User: The target is rod shape-determining protein RodA, from Pseudomonadota.

Target sequence: MSYVAEIFGLQTPTLKLLTLFIVFFGLYGCSQEKQPGLFFKNVKDGDVLSSPINLEFGVEGFELAPSGSIGERVGHHHLLVNCDSIMNGLVIPRDVNHIHFGNGETKGTIELEAGSYLLALQFADGTHRSFGEKMSESTEITVK

Starting minibinder: SEEEILNAFVEFLTNPEKREAFRKKKEEAAKEGDEQFVKTAQWMLYLAEDVKNEEQAKKIARVLYDAYLQ

Model: All structures and binding effects here are computed, not measured.

User: Does Y46->W weaken or strengthen the binder's predicted grip?

Model: It strengthens it greatly in the prediction. On binder helix 3, tyrosine lies against target R94 and H128 and hydrogen-bonds to H128. Tryptophan keeps these contacts and, in a shifted pose, also reaches target H78, V91 and H100, so its larger ring probably buries more surface. This mutant becomes the baseline.

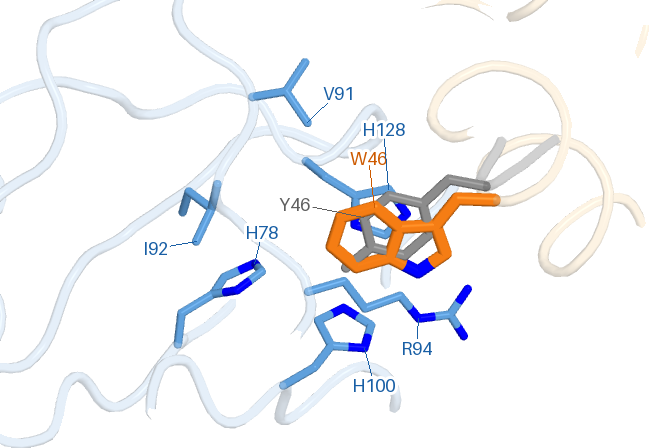
Y46->W, with the old side chain gray, the new one orange, and target H78, V91, R94, H100 and H128 blue. Here and below, any dashes link polar atoms that lie close in one sampled model; the text counts only contacts that most of the models share.

User: Characterise the effect of L64->F.

Model: Unfavourable: predicted binding suffers. Neither residue at this helix 4 position makes lasting target contact. The pose moves, but the contacts don't explain the loss.

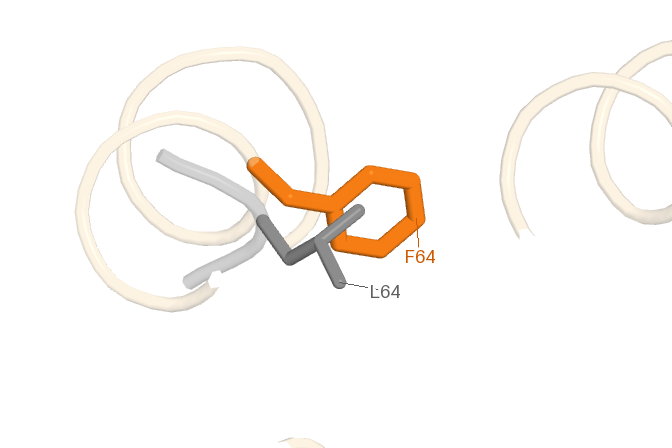
L64->F, with no target residue near enough to draw.

User: Does I60->S retain, exceed or fall short of the baseline's predicted binding?

Model: It is expected to fall far short. The helix 4 isoleucine rests against target I70, whereas the mutant cannot be placed reliably. Small, polar serine probably gives up an important hydrophobic contact.

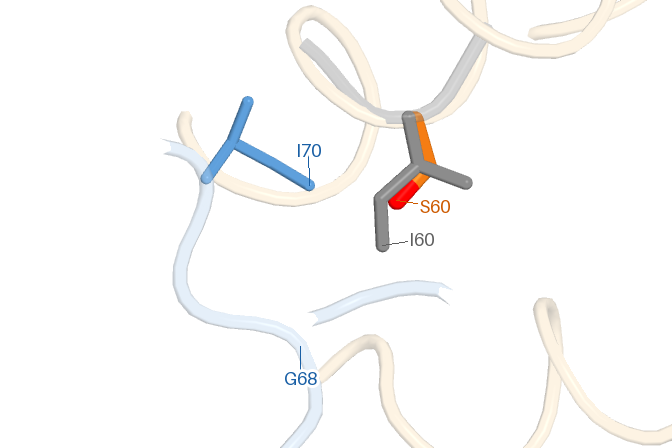
I60->S overlaid on the baseline pose, beside target G68 and I70.

User: Is N7->E + K18->L + E35->I + E54->L an upgrade?

Model: No, it's a predicted sideways move, so the baseline stays. Although the pose shifts, these positions, one on each helix, have no stable target contact before or after.

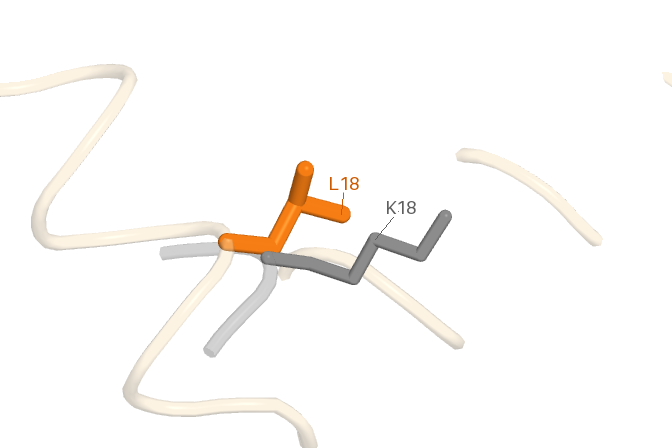
K18->L, with no target residue within drawing range.

User: Does W46->F + L47->E + Q56->E + K59->I loosen or tighten the modelled grip?

Model: It loosens the modelled grip sharply, leaving no dependable pose. Phenylalanine cannot make tryptophan's hydrogen bond to target H128, and glutamate brings charge where leucine met target T127. On helix 4, binder Q56 had bonded to target G68's backbone, and binder K59 lay against target I70. No single substitution can be blamed.

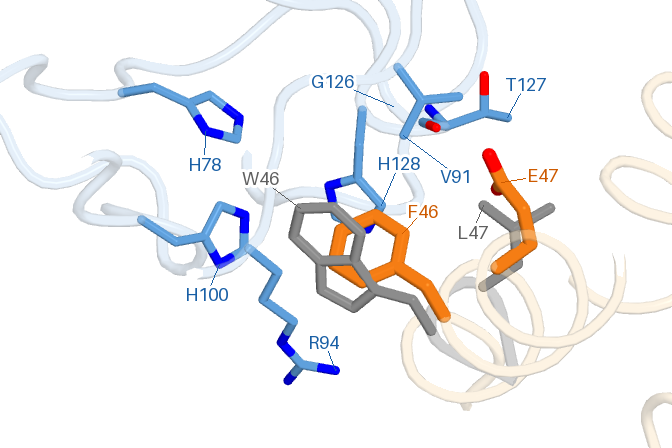
W46->F + L47->E overlaid on the baseline pose, near target H78, V91, R94, H100, T127 and H128.

User: What effect does W43->Q have?

Model: An unfavourable one: computed binding declines. This helix 3 tryptophan touches target V91, T127 and R129 and hydrogen-bonds to T127's backbone. Glutamine keeps only the V91 contact. The pose shifts and binder Y68 gains a hydrogen bond to target R129, apparently too little to replace the ring.

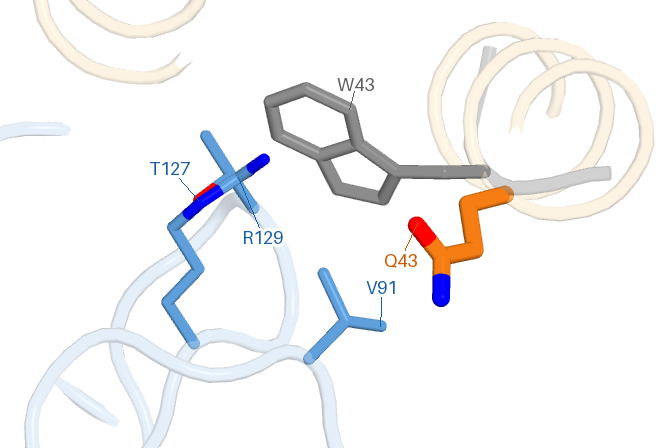
W43->Q beside target V91, T127 and R129.

User: Determine how L47->I + E49->D + D50->Y + I60->M compares with the baseline.

Model: Its predicted binding falls far short, with no trustworthy pose. In the baseline, binder D50 hydrogen-bonds to target S67 and H128, and binder E49 forms a salt bridge with target R94. Tyrosine may crowd the first site and the shorter aspartate may strain the second. The residues facing target T127 and I70 change too, so the cause is unresolved.

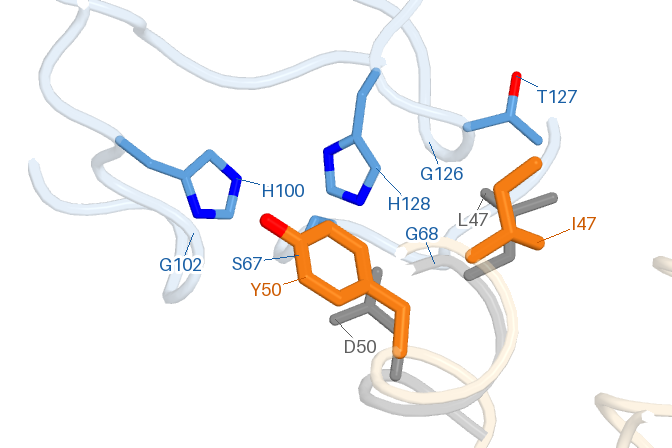
D50->Y + L47->I overlaid on the baseline pose, near target S67, G68, T127 and H128.

User: Would W43->Q + L47->F + E49->I + Q56->M be an upgrade?

Model: No, it's a large predicted downgrade, without a reliable placement. W43->Q already hurts alone. In addition, isoleucine cannot pair with target R94's charge, methionine cannot donate a hydrogen bond to target G68, and phenylalanine may be too bulky beside target T127.

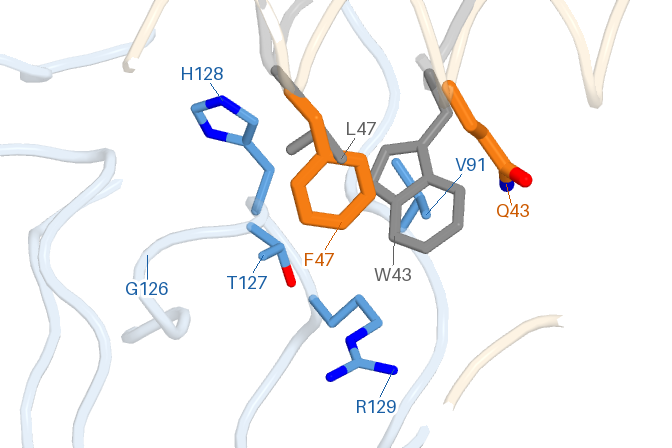
W43->Q + L47->F overlaid on the baseline pose, near target V91, T127 and R129.

User: Does W46->S + D50->L + Q56->D + V63->Y weaken or strengthen the expected hold?

Model: The expected hold is much weaker, and the pose is uncertain. The mutant removes the broad ring at 46 and the side chains that hydrogen-bonded to target S67, G68 and H128. It also puts a large ring where helix 4's valine fitted against target I70 and T127. Any of these could contribute.

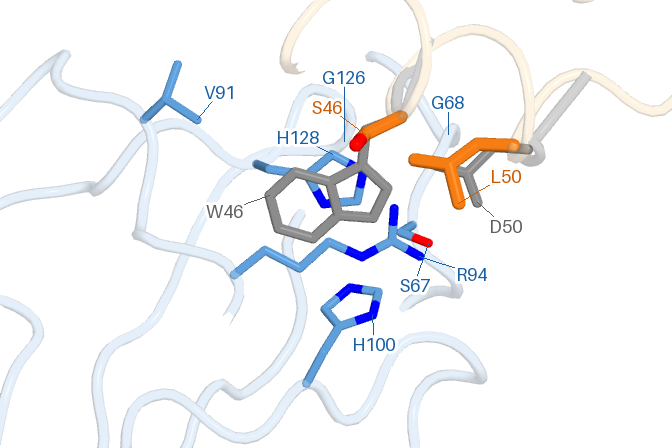
W46->S + D50->L overlaid on the baseline pose, near target S67, G68, V91, R94 and H128.

User: Characterise W46->T on its own.

Model: Strongly unfavourable: predicted binding drops and no convincing pose emerges. Threonine is probably too small to span target H78, V91, R94, H100 and H128, which fits tryptophan's advantage over tyrosine.

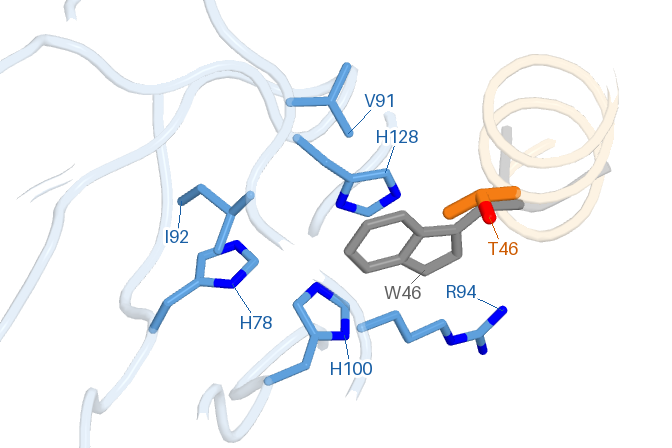
W46->T overlaid on the baseline pose, among target H78, V91, R94, H100 and H128.

User: Does E3->Q + A21->E + E54->L + A67->V match, exceed or trail the baseline?

Model: It roughly matches it in predicted binding and isn't carried forward. The pose shifts and the new helix 4 valine just grazes target R129, while the other substituted positions still make no persistent contact.

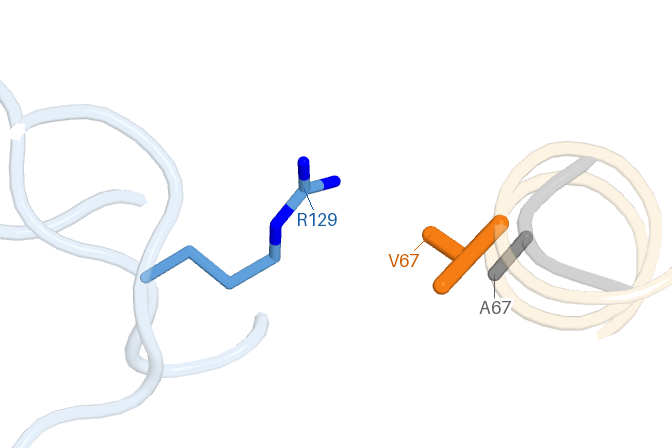
A67->V beside target R129.

User: Is W46->H + L47->N + Q56->H + I60->N an upgrade?

Model: No, it's a steep predicted downgrade, with no credible pose. Histidine offers less surface at 46 and may alter the bond from 56 to target G68. Polar asparagines replace hydrophobic side chains against target T127 and I70. The loss echoes the single substitutions at 46 and 60, though the effects here are inseparable.

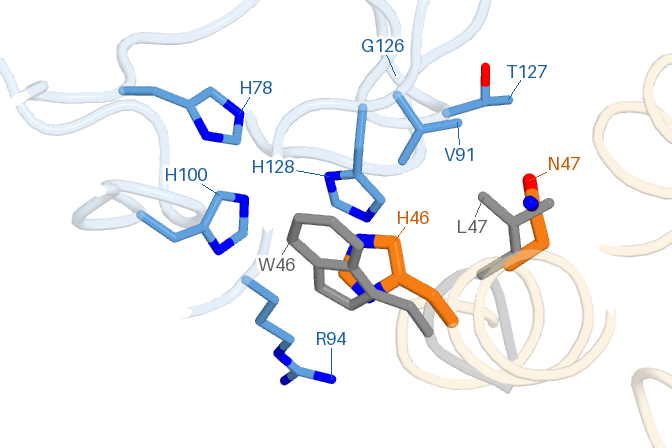
W46->H + L47->N overlaid on the baseline pose, near target H78, V91, R94, H100, T127 and H128.

User: Does W43->Y + E49->F + D50->E + I60->F weaken or strengthen the computed grip?

Model: The computed grip weakens greatly. Tyrosine keeps the contact with target V91 and the backbone bond to target T127, but stops packing against T127 and R129. The salt bridge to target R94 disappears, binder E50 keeps only the bond to target H128, and binder W46 loses target V91 as the pose shifts. Binder F60 adds target G68 and T127 to its I70 contact, and binder Q56 settles against G68, but these gains apparently cannot compensate.

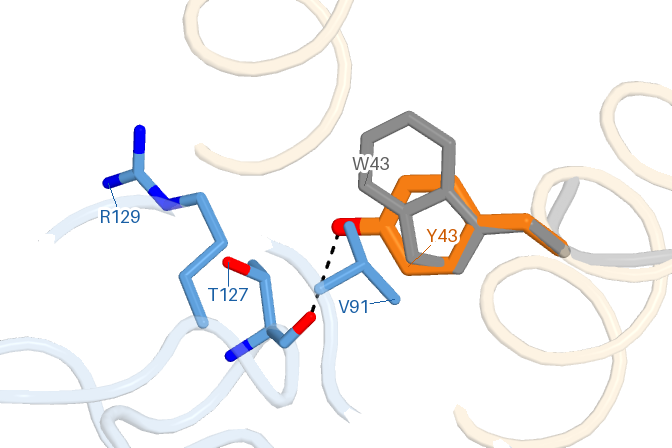
W43->Y near target V91, T127 and R129, with the baseline binder overlaid on the mutant's pose.

User: Describe the effect of N7->Q + F9->Y + L47->V + Y68->A.

Model: Favourable: predicted binding improves, and this becomes the baseline. Valine touches target T127 as leucine did, while binder positions 7 and 9 on helix 1 and 68 on helix 4 have no stable contact either way. The smaller valine may suit the shifted pose, but the contacts don't explain the gain, and no substitution can be credited alone.

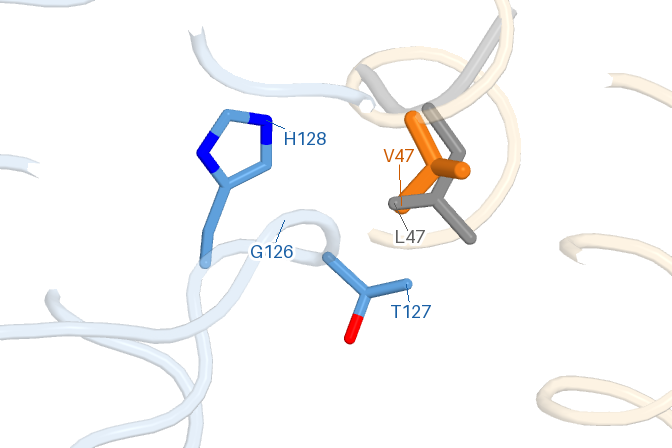
L47->V beside target G126, T127 and H128.

User: Does E35->I retain, exceed or fall short of that baseline's predicted binding?

Model: It is predicted to retain it, and the baseline stands. Neither side chain at this helix 3 position engages the target steadily, which probably makes the lost charge unimportant.

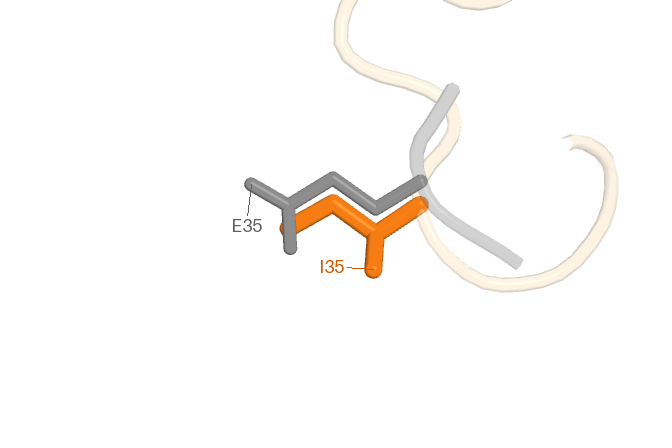
E35->I, with no target residue close enough to show.

User: Is K25->E + V47->P + N53->S + K58->R an upgrade?

Model: No, it's a major predicted downgrade. Proline still touches target T127, but binder W43 loses its backbone bond to T127 and its packing against T127 and target R129. Proline may distort helix 3 a turn from that tryptophan. The other substitutions make no lasting target contact, though they cannot be ruled out.

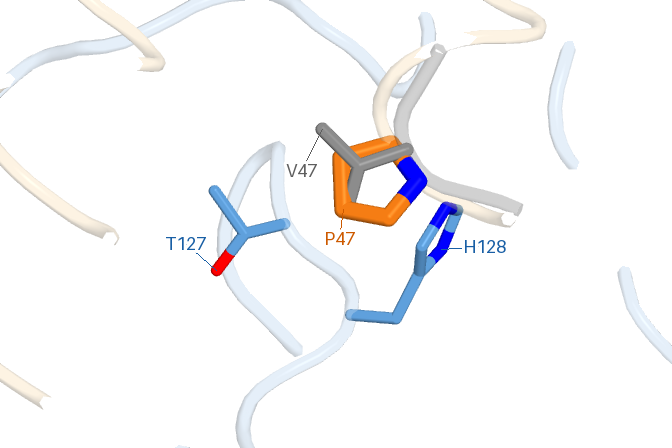
V47->P beside target T127 and H128.

User: Which design is best overall?

Model: The one carrying Y46->W together with N7->Q + F9->Y + L47->V + Y68->A. It is predicted to bind far better than the start, with a confidently modelled interface.

Final sequence: SEEEILQAYVEFLTNPEKREAFRKKKEEAAKEGDEQFVKTAQWMLWVAEDVKNEEQAKKIARVLYDAALQ

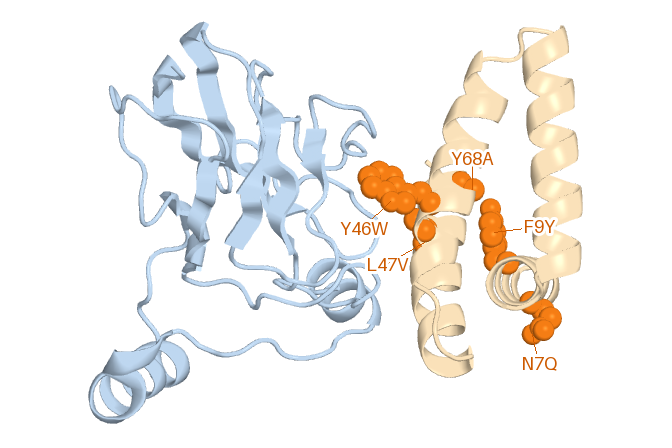
The final complex, with the target pale blue, the binder pale orange, and side chains that differ from the start as orange spheres.

User: What does this target want from a binder?

Model: The predictions favour tryptophans at binder positions 43 and 46, each combining broad packing with a hydrogen bond. W43 covers target V91, T127 and R129, and W46 covers target H78, V91, R94, H100 and H128. They also favour hydrophobic isoleucine at 60 against target I70. Single substitutions support all three choices.

The rest is less certain because it comes from combined mutants. On helix 3, the favoured design has compact V47 against target T127, acidic E49 pairing with target R94, and short, polar D50 bonding to target S67 and H128. On helix 4, Q56 bonds to target G68's backbone, while K59 and small, hydrophobic V63 lean on target I70.

The predictions argue against shrinking either tryptophan, placing serine at 60 or phenylalanine at 64, and probably putting proline at 47. Every mutant that changes several interface residues together is predicted to bind much worse.